# Fitting a minibinder to a response regulator

The surface this binder covers is largely hydrophobic: strands rich in valine and leucine, flanked by helices and loops that add aromatic rings and a few charges. It belongs to a response regulator transcription factor from Actinomycetes, and the sequence used here may be just one domain of that protein.

Target sequence: MSSGDGSIRVLVADDHPVVRGGLIALLETLDGVRVVGQVGTGREAVGAALAQQPDVVVMDLRMPDLDGVAATRQIRARAPGVAVLVLTMFEEDSWYRRRWRRVLAGTC

Starting minibinder, 70 residues: SIRDVIRNPGKIVIFLALSSLQDEAEFHLFLGEGEIRIRVRRVSEDRYRVEMVDDSGERVVFFVDRSDLQ

Predicted complex (target, then binder):
Amino acid sequence: MSSGDGSIRVLVADDHPVVRGGLIALLETLDGVRVVGQVGTGREAVGAALAQQPDVVVMDLRMPDLDGVAATRQIRARAPGVAVLVLTMFEEDSWYRRRWRRVLAGTC
Amino acid sequence: SIRDVIRNPGKIVIFLALSSLQDEAEFHLFLGEGEIRIRVRRVSEDRYRVEMVDDSGERVVFFVDRSDLQ
């Protein structure tokens, strides 16, 4: 393998096997992204982040043992070079109420 | 800075938003000691609006076309 391929190394942490498999398949289609691991619990996410040192952990918040908030906190403390991307549900209304044009005007 | 985040984690955030069945998504990115809130909204078939706000209050808004994520 040649050095410097520049791929983003991703660990996926989600307790829903079908969702997790789908995410991995989609991530693997991205140029410059490589999935280096998958886990189903927060404890596994912490352990894998320490062992694999990925660039990014894609983290689901609601997992049965160690939840994603707790796992994120541990990863930040113990593997500070690892980014954690938390997937959240959000209120659709908050986006709909804002004029996107007004936000563009404030891009500076 | 947010610009450094856009290089790598930003691609993943945008891709995840594109792969969802929802027109809007919100993510929280934790990197080192920093935290960035990211909102992604689909504005057309191929175009997404991305807003990022870091914990210092710095805000960046930009648009991304689906074709740019390759």

All structures and binding outcomes here are computed predictions, not measurements. Each trial applies script-chosen mutations to the best design so far, beginning with a binder that cannot be placed reliably on the target.

## Trial 1

Q: What do I12->P and L16->P in the binder's second helix do, together with E24->L and E26->D in its first strand? None has an established contact.

A: They are predicted to impair binding and are dropped. Placement remains uncertain, so contacts offer no explanation, although prolines often disrupt helices.

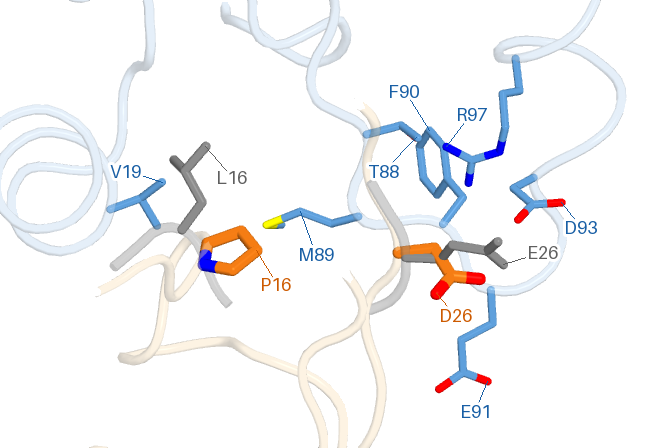
E26->D and L16->P with target V19, T88, F90 and R97, showing old side chains in gray, new ones in orange and target residues in blue. Dashes in these pictures mark polar contacts in a single prediction; the text goes by what most predictions agree on, which may be fewer bonds.

## Trial 2

Q: What about E33->D in a loop and R49->K in the third strand, again with no known target partners?

A: Predicted affinity is essentially unchanged, and the starting design stays. Both mutations preserve charge, and the binder still has no settled position.

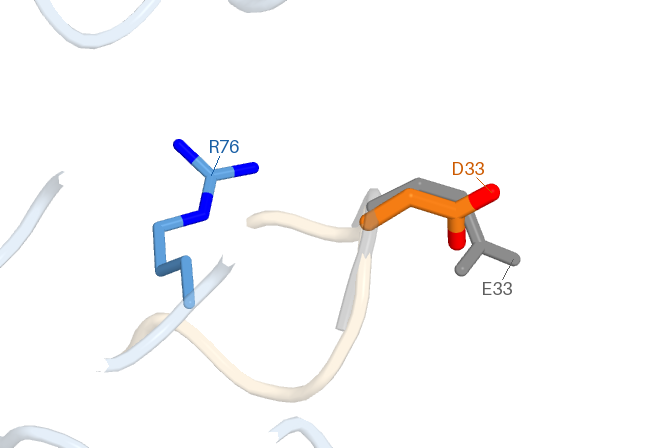
E33->D, shown with target R76.

## Trial 3

Q: What happens when the still unplaced binder receives E33->D along with H28->F in its first strand?

A: The modelled interface improves, making this the best design so far. The binder now has a defined position. Its F28 forms a backbone hydrogen bond with target V86, as paired strands do, and rests against target T88, while the backbone of D33 bonds to target R76. Since E33->D made little difference alongside R49->K, the nonpolar phenylalanine is the likelier cause.

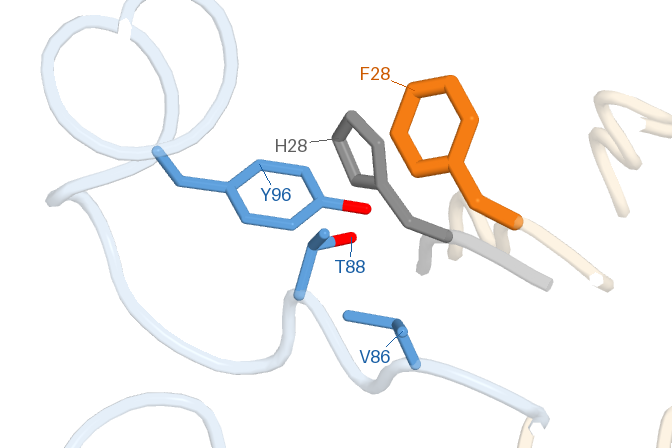
H28->F with target V86, T88 and Y96.

## Trial 4

Q: How do L21->K, L29->T, F30->N and L31->D fare? Binder L21 touches target L26, L29 meets target L85, and L31 lies against target G81 and A83. Binder F30 nestles among target T72, R76, V84, V86, W100 and L104, with a backbone bond to V84.

A: Predicted affinity decreases sharply, and the set is discarded. The binder can no longer be placed reliably, probably because polar and charged groups are costly to bury against this greasy surface.

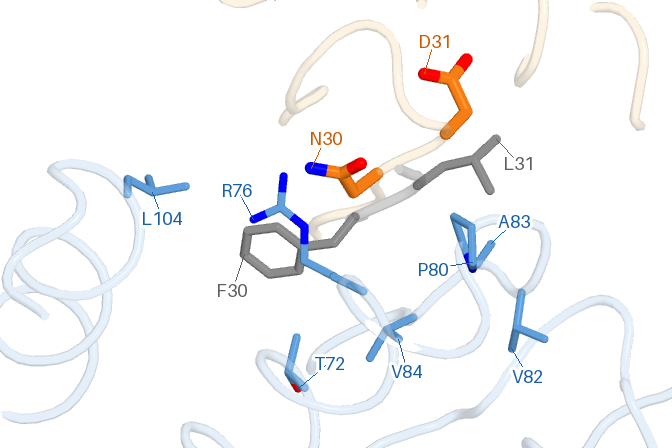
F30->N and L31->D, overlaid on the earlier pose, with target T72, R76, A83 and V84.

## Trial 5

Q: What follows from V13->Y and E26->V? Binder V13 contacts target L30, and E26 forms a salt bridge with target R97.

A: The predicted effect is neutral, so neither is kept. Y13 only grazes target L85, while V26 sits against target T88 and pairs with its backbone. Binder G34 also gains a backbone bond to target R76. These gains may offset the lost contacts.

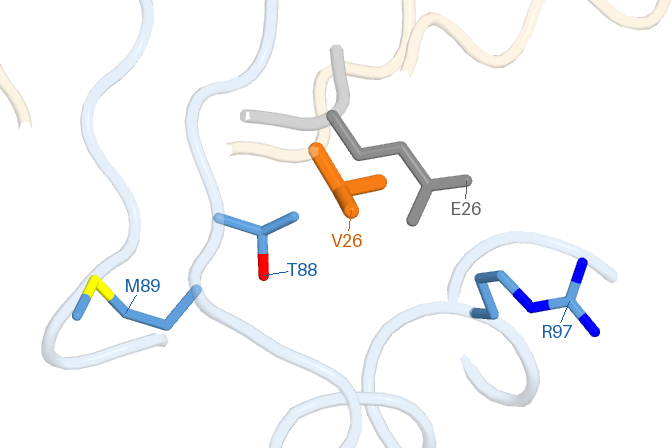
E26->V with target T88, M89 and R97.

## Trial 6

Q: What do A17->P and F28->Y bring? Binder A17 touches target L30, and F28 engages target V86 and T88.

A: The modelled interface deteriorates severely, leaving no dependable placement, and both are rejected. Proline could distort the second helix, or tyrosine's hydroxyl could be awkward to bury. This trial cannot separate the two.

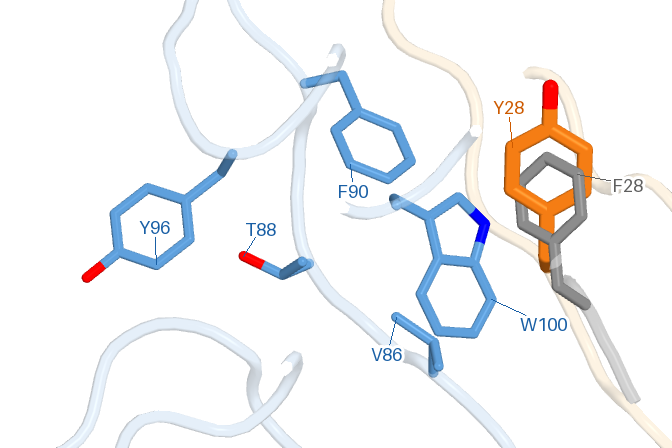
F28->Y with target V86, T88, F90, Y96 and W100.

## Trial 7

Q: What if L21->A and E26->A shorten the side chains that reach target L26 and R97, respectively?

A: The pair is predicted to impair binding greatly and is dropped. The binder's position becomes uncertain. Because trial 5 gave up the salt bridge without a net penalty, the loss of leucine's hydrophobic contact is the stronger suspect.

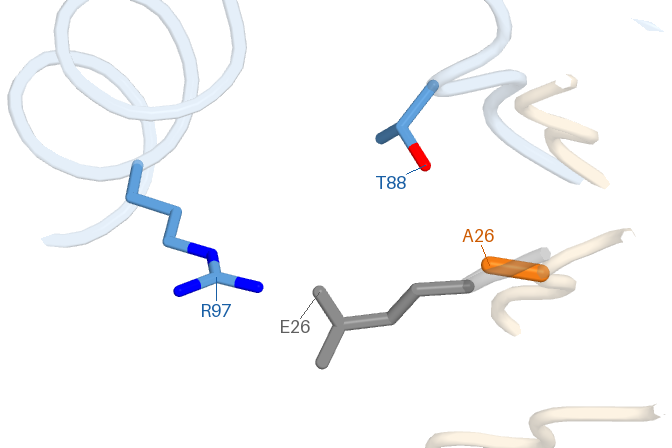
E26->A, overlaid on the earlier pose, with target T88 and R97.

## Trial 8

Q: How does the design respond to E26->W and L69->M? Binder E26 pairs with target R97, while L69 has no consistent partner.

A: Predicted affinity holds about level, and the best design so far stands. W26 makes a backbone bond with target T88, and M69 stays out of the interface. Again the salt bridge looks replaceable.

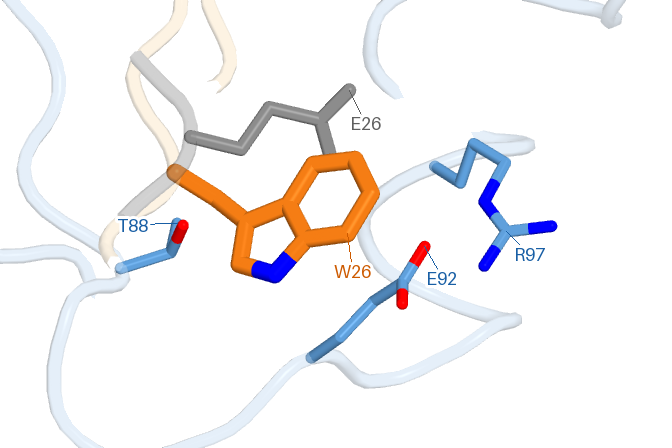
E26->W with target T88, E92 and R97.

## Trial 9

Q: What comes of K11->S and F30->D? Binder K11 leans on target V56, and F30 fills the site around target V84 and V86.

A: The predicted effect is strongly negative, and neither is retained. No reliable arrangement emerges. Putting a charge where a ring was enclosed is a plausible cause, though shortening residue 11 may contribute.

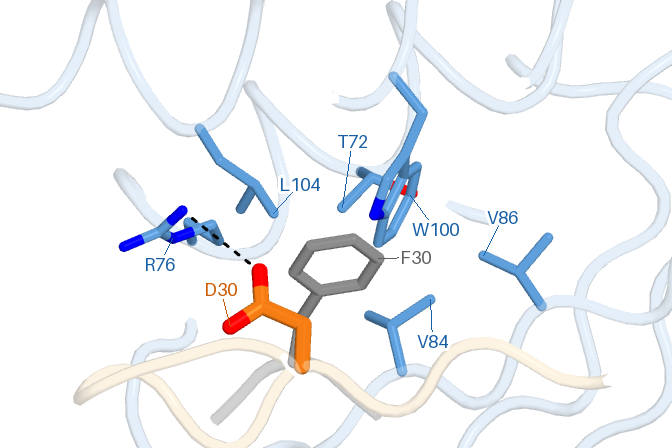
F30->D with target T72, R76, V84, V86, W100 and L104.

## Trial 10

Q: Binder F15, in the second helix, and L29, in the first strand, both press on target L85. What do F15->N and L29->G do?

A: Predicted affinity decreases steeply, so both are set aside. The binder loses its defined position, perhaps because target L85 loses hydrophobic cover from two sides. Glycine may also loosen the strand.

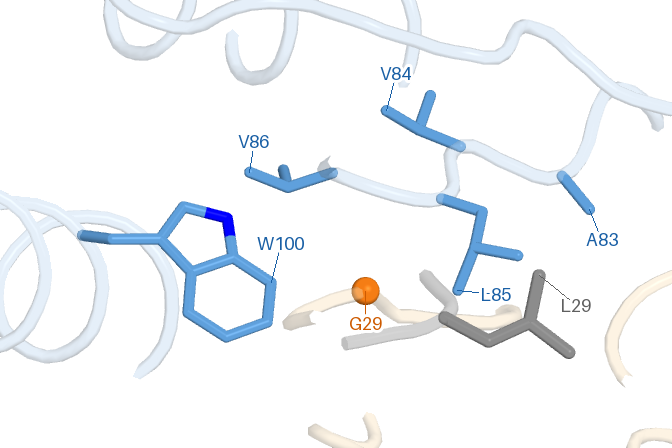
L29->G with target A83, V84, L85 and V86.

## Trial 11

Q: What if those same partners of target L85 undergo F15->V and L29->K?

A: The modelled interface again deteriorates badly, with no trustworthy placement, and the pair is dropped. Valine is nonpolar but may be too short, while lysine brings charge to a hydrophobic contact. Neither mutation is tested alone.

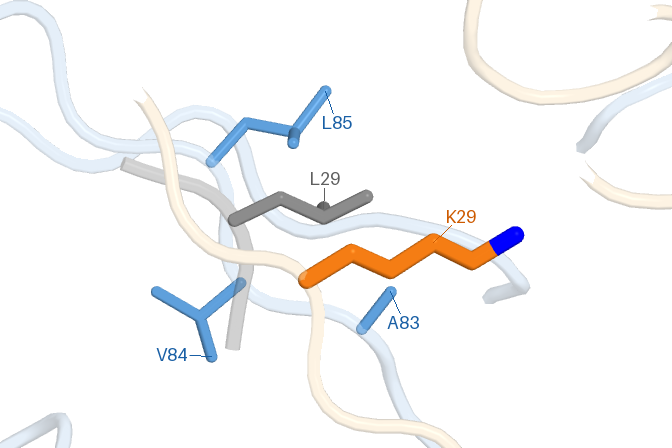
L29->K with target A83, V84 and L85.

## Trial 12

Q: What is the effect of V13->A and R37->A? Binder V13 touches target L30, while R37, in the second strand, has no lasting contact.

A: They are predicted to improve binding, and both carry forward. The binder shifts, with A13 still against target L30. Binder A37 and R39 now meet target W100, which F30 leaves. Binder F28 gains contact with target R99, and E35 forms a salt bridge to it. Removing a long, charged side chain may let the second strand approach the tryptophan.

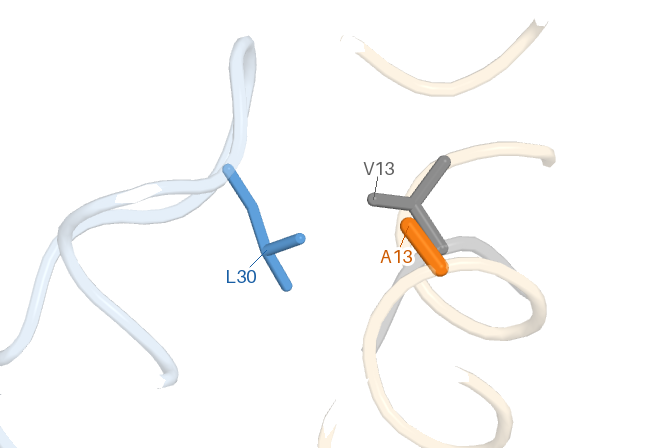
V13->A beside target L30.

## Trial 13

Q: How do N8->R, L18->Y, F28->I and L31->F play out? Binder N8 brushes target I8, L18 touches target V58, F28 engages target V86, Y96 and R99, and L31 meets target G81 and A83.

A: The predicted effect is heavily negative, and all are discarded. With placement uncertain, the cause is unclear. Larger rings may crowd the leucine sites, or isoleucine may lack phenylalanine's reach, so shape probably matters as well as hydrophobicity.

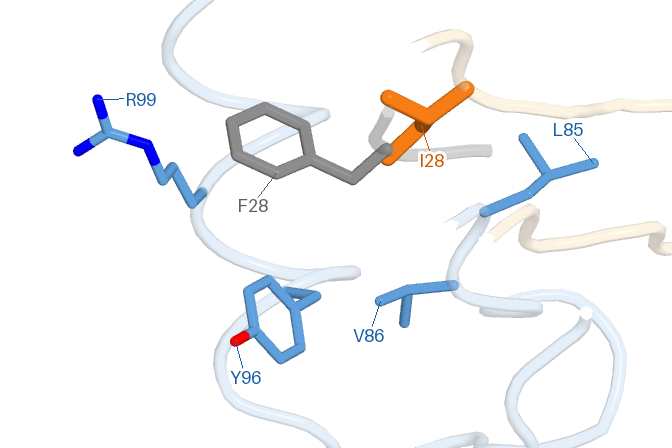
F28->I, overlaid on the earlier pose, with target L85, V86, Y96 and R99.

## Trial 14

Q: Binder N8 skims target I8, and K11 rests against it. What happens with N8->D and K11->L?

A: Predicted affinity increases, giving a new best design so far. Both positions keep their contacts, while binder L21 regains target L26 and F30 settles against target V84. Leucine plausibly suits an isoleucine neighbor better than lysine does, though its effect is not isolated.

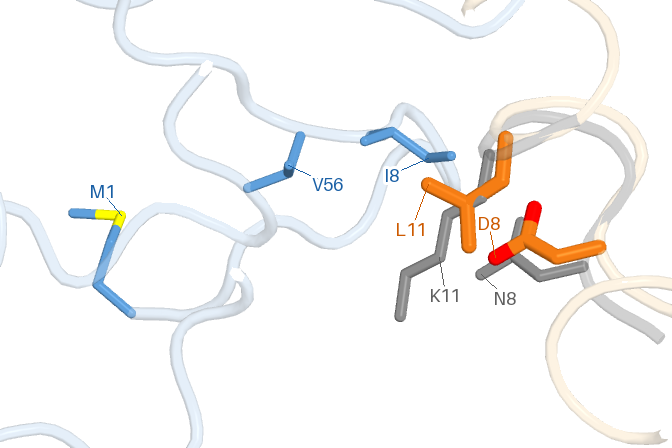
K11->L and N8->D with target M1, I8 and V56.

## Trial 15

Q: What results from F15->M, Q22->D, E35->V and S44->A? Binder F15 contacts target L85, Q22 touches target M89, E35 forms salt bridges with target R76 and R99, and S44 has no regular partner.

A: The modelled interface improves, and all four are kept. M15 still covers target L85, V35 meets target L104, and D22 and A44 make no stable contact. The binder shifts again: E24, F28 and F30 gain target F90, T88 and L104, respectively, while packing against target Y96 and A83 falls away. Trading salt bridges for hydrophobic contact may help, but the credit belongs to the set.

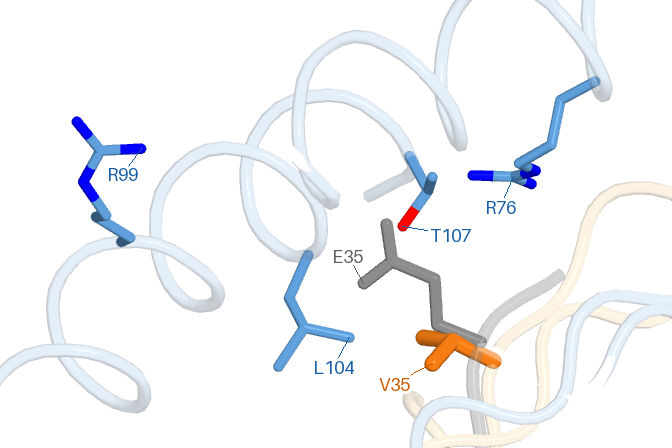
E35->V with target R76, R99, L104 and T107.

## Trial 16

Q: What about D8->L, I14->T, E26->P and L31->N? Binder I14 sits among target I8, L27 and V33, and E26 bonds to target T88 and R97. Binder D8 and L31 graze target M1, with L31 also near target A83.

A: This combination is predicted to impair binding and is not kept. T14 retains only target L27, P26 loses the hydrogen bonds and salt bridge, L8 has no steady partner, and N31 rests on target A83. Threonine probably underfills its site, and proline lacks the backbone NH used in strand pairing.

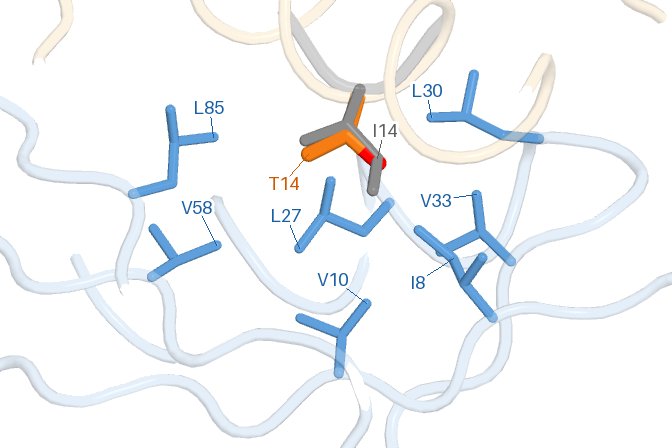
I14->T with target I8, V10, L27 and V33.

## Trial 17

Q: What do E26->D and D55->E change? Binder E26 holds target T88 through its backbone and target R97 through its charge, while D55 lightly touches target C108.

A: The predicted effect is positive, and both are adopted. D26 gives up the salt bridge but keeps backbone pairing with target T88, lies against target T88, M89 and F90, and hydrogen-bonds to the F90 backbone. Binder F28 also gains target F90 as E24 loses it, and E55 just reaches target W100 and L104. The shorter acid may fit this loop more snugly. Its appearance in trial 1 came with three other mutations in an unplaced binder, which could have masked any benefit.

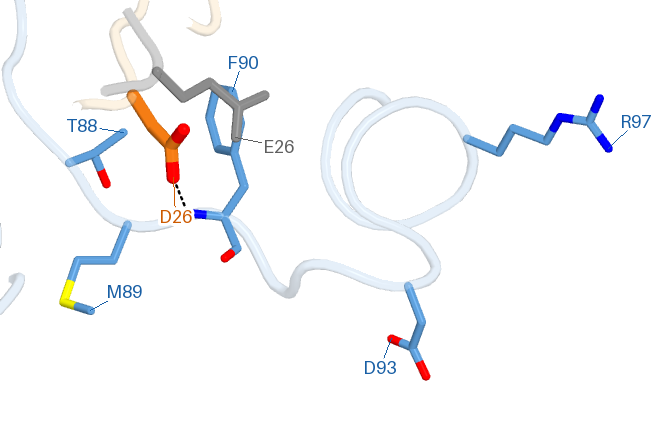
E26->D with target T88, M89, F90 and R97.

## What this target wants

Trial 17 gives the overall best design, with a confidently modelled interface and far better predicted binding than the start.

Final sequence: SIRDVIRDPGLIAIMLALSSLDDEADFFLFLGDGVIAIRVRRVAEDRYRVEMVDESGERVVFFVDRSDLQ

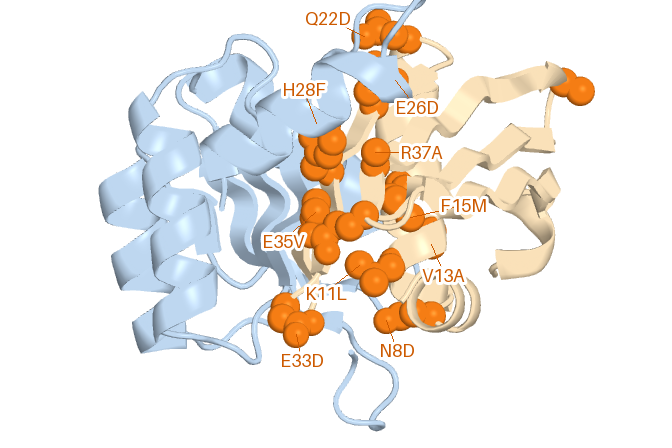
The whole final complex, with the target pale blue, the binder pale orange and side chains that differ from the start as orange spheres.

The predictions favor a binder strand whose positions 26, 28 and 30 pair with the backbone of target T88, V86 and V84. Phenylalanine is favored at 28 and 30, with binder F27 and L29 covering target L85. Position 26 accepts varied side chains, and the best design uses aspartate there.

On one side, the models favor a nonpolar helix face: binder L11 and I14 against target I8, M15 against target L85, and A17 and L21 against target L26. On the other, they favor small nonpolar residues at binder positions 35 and 37, facing target W100 and L104.

Because mutations come in groups, the warnings are inferences. The predictions argue against polar or charged replacements at binder positions 14, 15, 21, 29 and 30, against trimming leucines 21 and 29, and against proline in the contacting helix or strand. Salt bridges appear negotiable, provided backbone pairing and well-fitted hydrophobic contacts remain.